The target is a putative HTH-containing protein from Microcoleaceae: MIEEENNQEVRRTTLSRQLREKAGLTREQLAAIIGDIAVSTLARWENNGVEPSMTRQQWHNFCRAVGVNFEDLPMVLSEKVLVA

The starting antibody Fv, with VH and VL each numbered sequentially: VH: QVQLVQSGAEVKKPGASVKVSCKASGYTFTRHQMHWVRQAPGQGLEWMGTIRPLFDVINYAQKFQGRVSMTRDTSTSTVYMELSSLRYEDTAVYYCARAPRYETSGGLSAYVNALGYWGQGTLVTVSS VL: QSVLTQPASVSGSPGQSITISCTGTSSDFENSDYISWYQQHPGKAPKLMIYEVSERPSGVSSRFSGSKSGNTASLTISGLQAEDEADYYCFSYDSSDGSVFGGGTKLTVL

Computed backbone of the complex, before any changes:
């Protein structure tokens, strides 16, 4: 197990982080667009495996900010996935 | 086809302001971010900021905070960059550049933080 | 202010491969895969050559490739040709300043 960690470069980030970064937004900017959310909450979603929980309006704002349709999102955003 | 057509060259005195326009065509204006980048003679590229036409959220590079204002007019598909309190070192070619939008490997259409399409550039000369 | 550091110049002979580095210092750069590379010939606007570390836009030669390891991104040009002589810039997201260009690298083909 230790040797495998030393011999593999597997970079994983959560889909929520990937979407924010692809949109060119800082966590502060995305928090401002979402509304009524702390920057630290976004950081937990991105780094700590916390599934995003938002109001209907906040989800609307999020999806428009990162350029996706809500219905096209996978059911879990907190899983880390391989970086494309 | 995507086109970004910028306003013509300008000569300004120190202390004045300049407003450069960038008219977009060939795509849905509100679906793409627009960047402003400048390049002083013989120097590298310098990112100035990003405007998102759909939202009231603008990123300014810290160096220009307080001197730069970016606006848009969705009815004419035009973005503007205004730089105030001009100095001799503000002499540069100013570019607008549109971010591309590509489909991700998961099938989601998403923004890309890159400068895929560039305007022709606008020379702003600051001289007394 | 955050800076992306590139060598001021690199050179190579026709047919060789060369690599241009782009090194960041912020944790956002180390964790970001949103690096792009631009080619600029004198008097012209820059052209996007690579986005998202290693992706090529349509119409860009496969001689151009990109990679990233840790805090260093790299642009590699294989089969070097005279027309590759240009300035090259990396560009990335930086949480302190938003987005930032590297200082640029002049590629000379000898």
């Amino acid at each position: 197990m230790i040797e495998e960690e030393n011999n593999q470069e597997v970079r994983r980030t959560t889909l929520s982080r990937q979407l924010r970064e692809k949109a060119g937004l800082t966590r502060e900017q995305l928090a401002a667009i979402i509304g009524d959310i702390a920057v630290s909450t976004l950081a937990r979603w991105e780094n700590n495996g916390v599934e995003p929980s938002m109001t209907r309006q906040q989800w609307h704002n999020f999806c428009r900010a990162v350029g996706v349709n809500f219905e096209d999102l996978p059911m879990v955003l907190s899983e880390k996935v391989l970086v494309a | 086809q995507v086109q970004l057509v910028q306003s013509g060259a300008e000569v300004k005195k120190p202390g004045a302001s300049v407003k450069v326009s960038c008219k977009a065509s060939g795509y849905t204006f509100t679906r793409h971010q627009m960047h402003w980048v400048r390049q002083a003679p013989g120097q590298g590229l310098e990112w100035m900021g990003t405007i998102r036409p759909l939202f009231d959220v603008i990123n300014y590079a810290q160096k220009f905070q307080g001197r730069v204002s970016m606006t848009r007019d969705t009815s004419t598909s035009t973005v503007y960059m205004e730089l105030s309190s001009l100095r001799y070192e503000d002499t540069a070619v100013y570019y607008c550049a549109r971010a591309p939008r590509y489909e991700t490997s998961g099938g989601l259409s998403a923004y890309v933080n890159a400068l895929g399409y560039w305007g022709q550039g606008t020379l702003v000369t600051v001289s007394s | 202010q955050s800076v992306l550091t590139q060598p001021a110049s690199v050179s190579g002979s026709p047919g060789q491969s060369i690599t241009i580095s782009c090194t960041g210092t912020s944790s956002d750069f180390e964790n970001s895969d949103y690096i792009s590379w631009y080619q600029q010939h004198p008097g012209k606007a820059p052209k996007l050559m690579i986005y998202e570390v290693s992706e090529r836009p349509s119409g860009v030669s496969s001689r151009f490739s990109g990679s990233k390891s840790g805090n260093t991104a790299s642009l590699t040009i294989s089969g070097l040709q005279a027309e590759d002589e240009a300035d090259y810039y990396c560009f990335s997201y930086d949480s302190s300043d938003g987005s930032v260009f590297g200082g640029g690298t002049k590629l000379t083909v000898l």

All structures and binding effects described here are computed predictions rather than measurements.

What happens with VH A110M + VL S95V, in CDR-H3 and CDR-L3? Neither old residue has contacts to describe, since the starting design cannot be placed reliably on the target. The pair is predicted to improve binding and becomes the parent sequence. VH Met110 rests against the target's Gln18, Leu19 and Lys22, and VL Val95 against its Gly24, Leu25 and Thr26. Added nonpolar surface probably helps seat the antibody, though the two contributions cannot be separated.

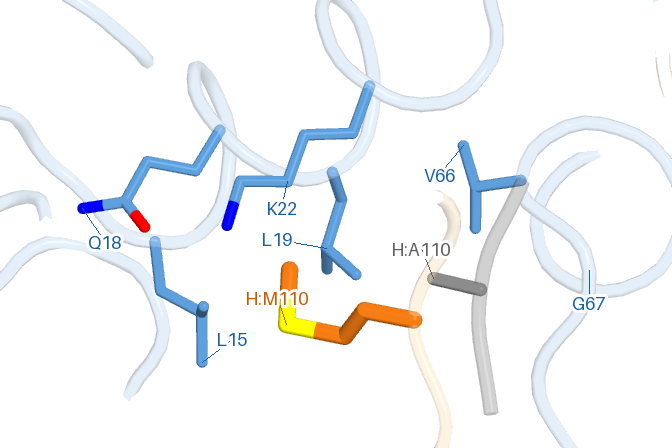
VH A110M is shown near the target's Gln18, Leu19 and Lys22, with the old side chain gray, the new one orange and target residues blue. The close-ups each come from a single predicted structure, whose polar contacts are dashed; the text goes by what most predictions agree on, which may be fewer bonds.

What does VL D33E do in CDR-L1? Asp33 touches the target's Arg11 and Val83 and forms a salt bridge with Arg11. Predicted binding is essentially unchanged, so the parent sequence stays. The longer glutamate keeps both neighbors but loses the salt bridge, suggesting that this charge pair contributes little.

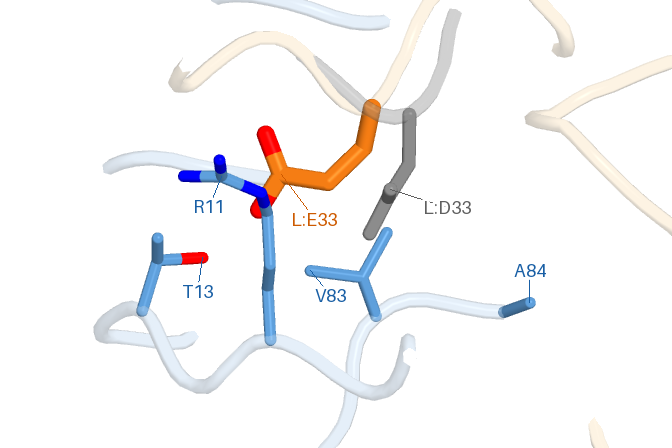
VL D33E is shown with the target's Arg11 and Val83.

How does VH Y111V fare in CDR-H3? Tyr111 lies against the target's Lys22, Ala23, Val66 and Gly67. This edit is predicted to impair binding and is dropped. Valine only grazes Lys22 and Ala23. Elsewhere, VH Arg31 and Arg52 find new backbone hydrogen bonds, while Arg52 loses another and VH Val57 leaves the target's Leu25. Valine is probably too short to span the patch that the ring covers.

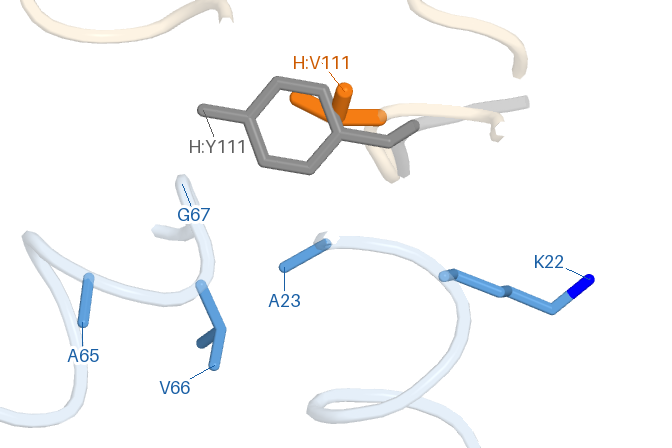
VH Y111V is shown with the target's Lys22, Ala23, Val66 and Gly67.

What follows from VH R52A + F55A + N113R? In CDR-H2, Arg52 hydrogen-bonds to the backbone of the target's Ala23 and Ala65, and Phe55 packs against its Ile33, Arg64 and Ala65. In CDR-H3, Asn113 touches the target's Lys22. Predicted binding is greatly reduced, and the set is discarded. No dependable pose remains. Removing two large side chains could be costly, as could putting a positive charge beside Lys22, but no single edit can be blamed.

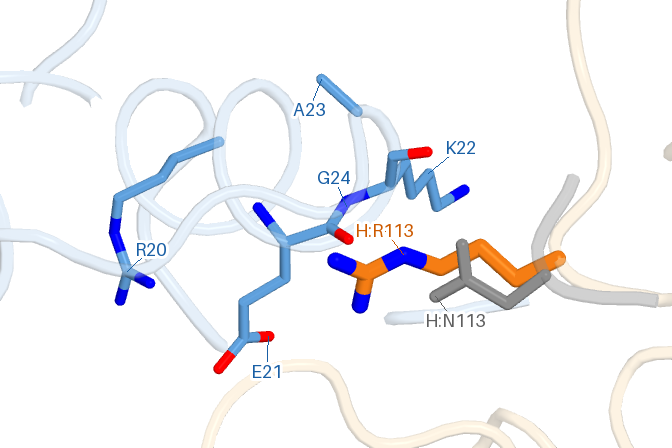
VH N113R is overlaid on the parent's pose near the target's Glu21, Lys22 and Ala23.

What is the effect of VH V57Q? This CDR-H2 valine sits against the target's Leu25 and Gln29. The edit is predicted to impair binding, so valine stays. The model no longer settles on a pose, leaving glutamine's contacts unknown. A compact nonpolar side chain plausibly suits Leu25 better than a flexible amide.

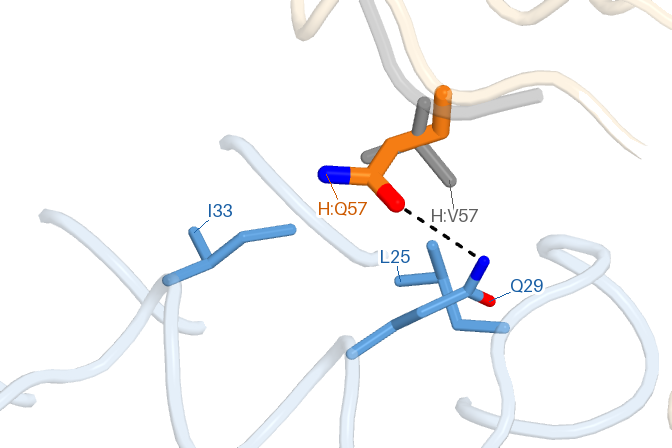
VH V57Q is shown with the target's Leu25, Gln29 and Ile33.

How does the complex respond to VL S96T? Ser96, in CDR-L3, just brushes the target's Thr26. Predicted binding stays about the same, and serine is retained. Threonine makes an equally faint contact, so its extra methyl group seems to have little to press against. A new hydrogen bond from VH Arg52 to the target's Arg64 backbone brings no evident benefit.

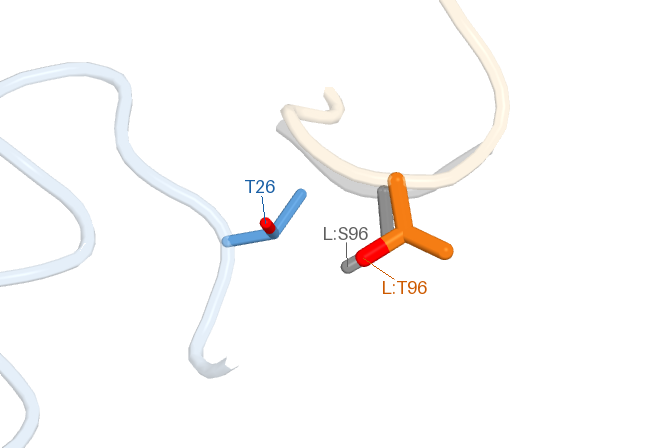
VL S96T is shown with the target's Thr26.

What comes of VH N59Y? Asn59, in CDR-H2, hydrogen-bonds to the target's Gln29 and to the backbone of its Gly24. Tyrosine is predicted to impair binding severely and is not kept. The variant cannot be docked with confidence. The small amide probably fits between its two partners in a way that a bulky ring cannot copy.

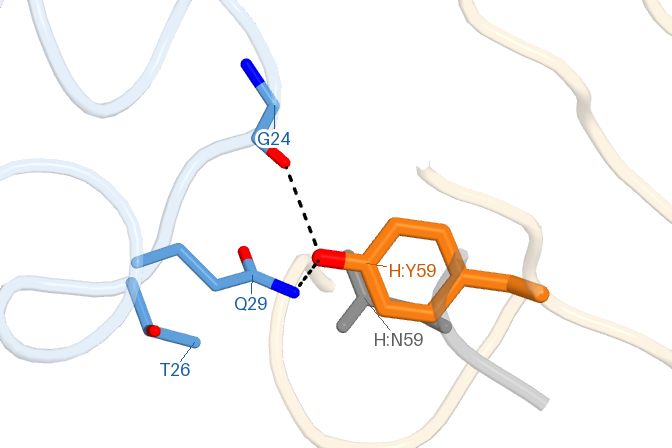
VH N59Y is shown with the target's Gly24, Thr26 and Gln29.

Where does VH Y111A + VL Y93W lead? VH Tyr111 covers the target's Lys22, Ala23, Val66 and Gly67, while VL Tyr93, in CDR-L3, lightly touches its Glu21 and Gly24. Predicted binding is reduced, and the parent sequence stands. No reliable pose emerges. Losing the ring at VH 111 is a plausible cause, given the valine round, but the larger tryptophan may also interfere.

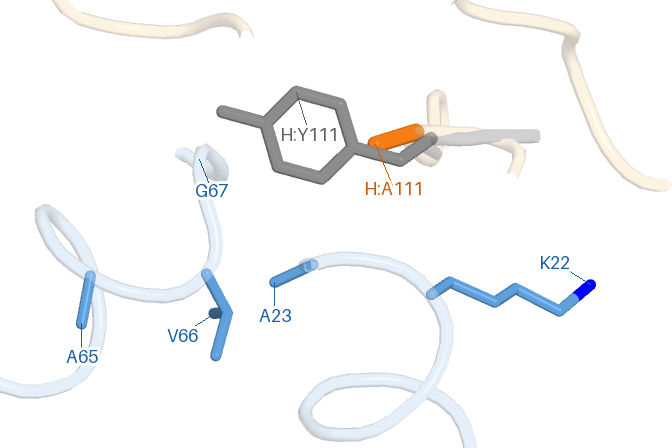
VH Y111A is shown with the target's Lys22, Ala23, Val66 and Gly67.

What about VH Y111F + N113Q? Tyr111 spans the target's Lys22, Ala23, Val66 and Gly67, and Asn113 contacts Lys22. Together the edits are predicted to improve binding, and both enter the parent sequence. Phenylalanine keeps the same neighbors, so the hydroxyl looks dispensable. Gln113 still touches Lys22 and adds a hydrogen bond to its backbone, while VL Glu52 reaches the target's Ala84. Glutamine's longer reach may account for the gain, although it is not tested alone.

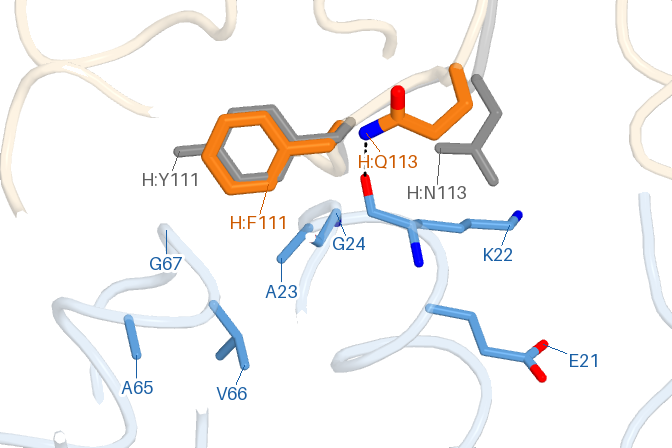
VH Y111F + N113Q is shown with the target's Lys22, Ala23, Gly24, Val66 and Gly67.

What does VH R52Y bring? Arg52 donates hydrogen bonds to the backbone of the target's Ala23 and Ala65. Predicted binding is improved, and this edit is carried forward. Tyrosine packs against the target's Leu25 and Ala65 and hydrogen-bonds to the backbone of Arg64 and Ala65. VH Gln33 now bonds to the Ala23 backbone, and VH Gln113 touches Gly24. The likely advantage is that tyrosine supplies nonpolar packing and a polar tip at once.

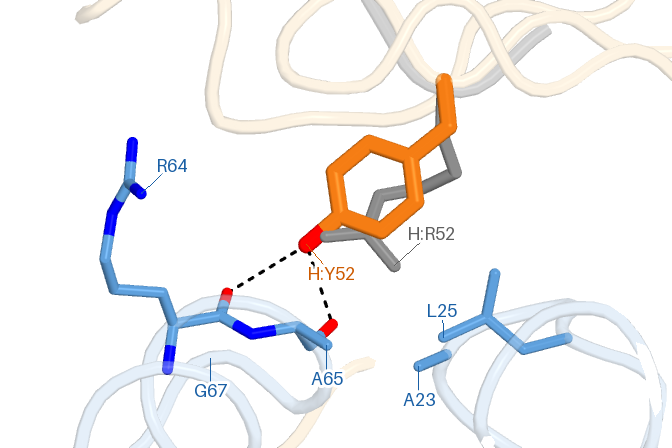
VH R52Y is shown with the target's Ala23, Leu25, Arg64 and Ala65.

How does VH L54E play out? Leu54, in CDR-H2, makes only glancing contact with the target's Arg64. The edit is predicted to improve binding and joins the parent sequence. Glutamate forms a salt bridge with Arg64, though VL Glu55 loses a contact with the target's Ala84. A complementary charge probably makes better use of this arginine than a barely engaged leucine does.

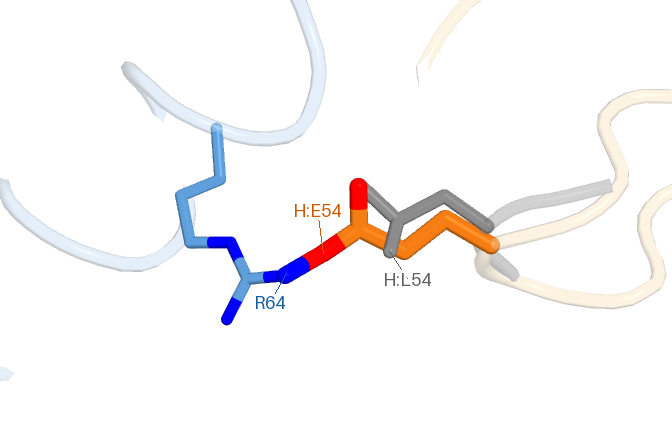
VH L54E is shown with the target's Arg64.

What results from VH F111Q? In the current parent sequence, Phe111 lies against the target's Ala23, Val66 and Gly67. Predicted binding is reduced, so phenylalanine remains. Glutamine hydrogen-bonds to the target's Lys22 backbone but gives up the ring's packing. VH Gln33 loses its bond to Ala23, while VH Arg31 gains one to Gly67. The new polar contacts apparently cannot replace a broad, flat face on this nonpolar patch.

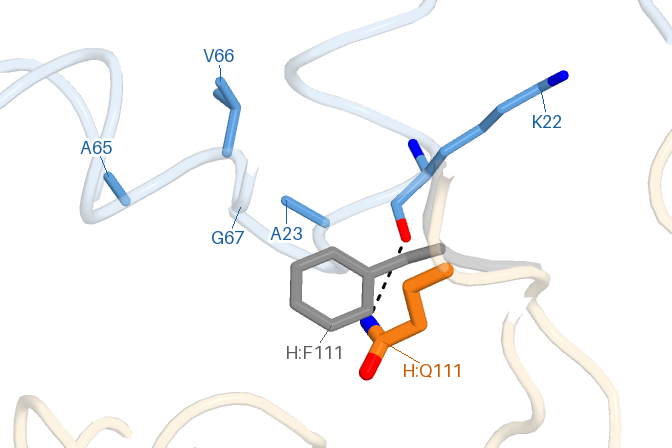
VH F111Q is shown with the target's Lys22, Ala23, Val66 and Gly67.

What happens under VH F111S + Q113Y? Phe111 covers the target's Ala23, Val66 and Gly67, and Gln113 hydrogen-bonds to its Lys22 backbone. The combination is predicted to impair binding heavily and is set aside. The pose shifts, with Ser111 touching Lys22 and Tyr113 touching Gly24. VH Val112 gains contacts, but VH Tyr52 and Val57 both leave the target's Leu25, and VH Arg101 loses its bond to Gly67. Moving the ring two positions along seems to unsettle CDR-H2 as well, though either edit could be responsible.

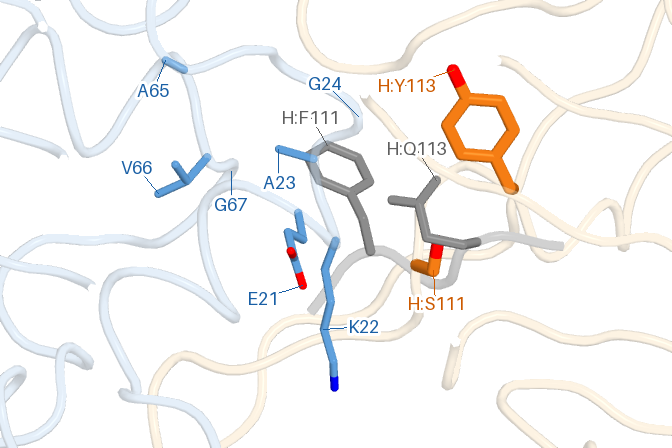
VH F111S + Q113Y is shown with the target's Lys22, Ala23, Gly24, Val66 and Gly67.

What is the effect of VH I58K? Ile58, in CDR-H2, skims the target's Gln29. Predicted binding is practically unchanged, and the parent sequence keeps isoleucine. Lysine is just as marginal a contact, suggesting that this side chain has little part in the interface, unlike its neighbors VH Val57 and Asn59.

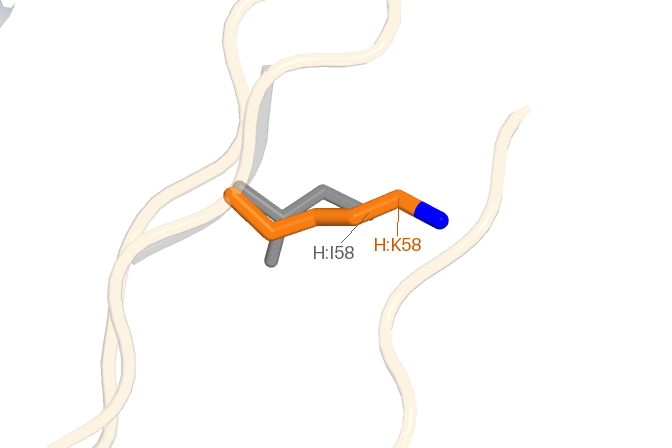
VH I58K is shown, with no target residue close enough to be drawn.

How does VH F111Y + VL F29I + VL D33S fare? VH Phe111 packs against the target's Ala23, Val66 and Gly67. In CDR-L1, Phe29 has no lasting target contact and Asp33 touches the target's Val83. Predicted binding is improved, and all three edits are kept. VH Tyr111 covers the same patch, and VL Ile29 also has no steady partner. VL Ser33 hydrogen-bonds to the target's Arg11 and Ala84 backbone. VL Val53 and Lys68 reach Ala84 too, although Lys68 comes near the like-charged Arg11. These new light-chain contacts may explain the gain, but no edit is isolated.

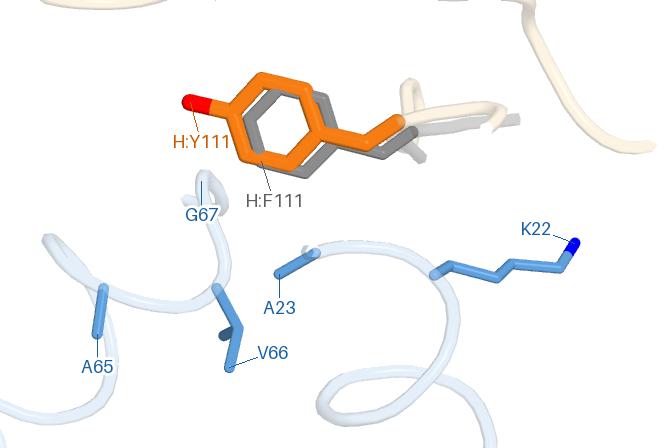
VH F111Y is shown with the target's Ala23, Val66 and Gly67.

That design is the best overall, with a confidently modelled interface and greatly improved predicted binding relative to the start. It carries VH R52Y + L54E + A110M + N113Q and VL F29I + D33S + S95V: VH: QVQLVQSGAEVKKPGASVKVSCKASGYTFTRHQMHWVRQAPGQGLEWMGTIYPEFDVINYAQKFQGRVSMTRDTSTSTVYMELSSLRYEDTAVYYCARAPRYETSGGLSMYVQALGYWGQGTLVTVSS VL: QSVLTQPASVSGSPGQSITISCTGTSSDIENSSYISWYQQHPGKAPKLMIYEVSERPSGVSSRFSGSKSGNTASLTISGLQAEDEADYYCFSYDVSDGSVFGGGTKLTVL

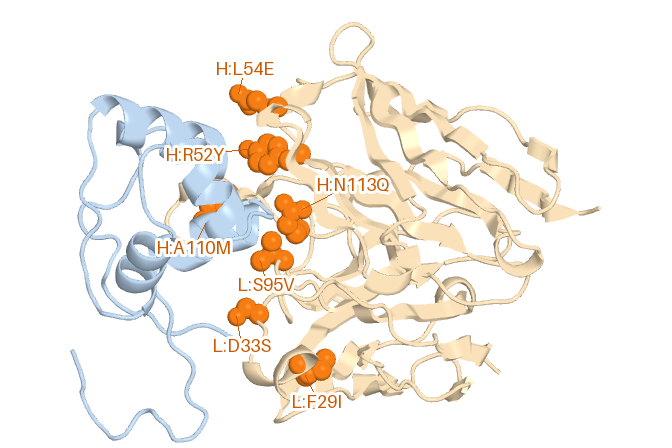
The final complex is shown with the target pale blue, the binder pale orange and side chains that differ from the start as orange spheres.

For this target, the predictions favor an interface built around its Lys22 to Leu25 and Arg64 to Gly67 stretches, where helices give way to loops. CDR-H3 does best with an aromatic ring at VH 111, either tyrosine or phenylalanine, over the target's Ala23, Val66 and Gly67. In CDR-H2, the predictions favor tyrosine at VH 52 for both packing and backbone hydrogen bonds, glutamate at 54 opposite the target's Arg64, compact valine at 57 against Leu25, and asparagine at 59 bridging Gly24 and Gln29.

Other preferences rest on combined edits and are less certain: nonpolar VH Phe55, VH Met110 and VL Val95 for packing, and VH Gln113 and VL Ser33 for hydrogen bonds. The substitutions tried at the peripheral VH 58 and VL 96 make little predicted difference.

The predictions argue against small or polar replacements for the ring at VH 111, glutamine at VH 57 and a bulky ring at VH 59. Arginine or tyrosine at VH 113 and alanine at VH 52 or 55 also call for caution, since each appears only in a combination with greatly reduced predicted binding.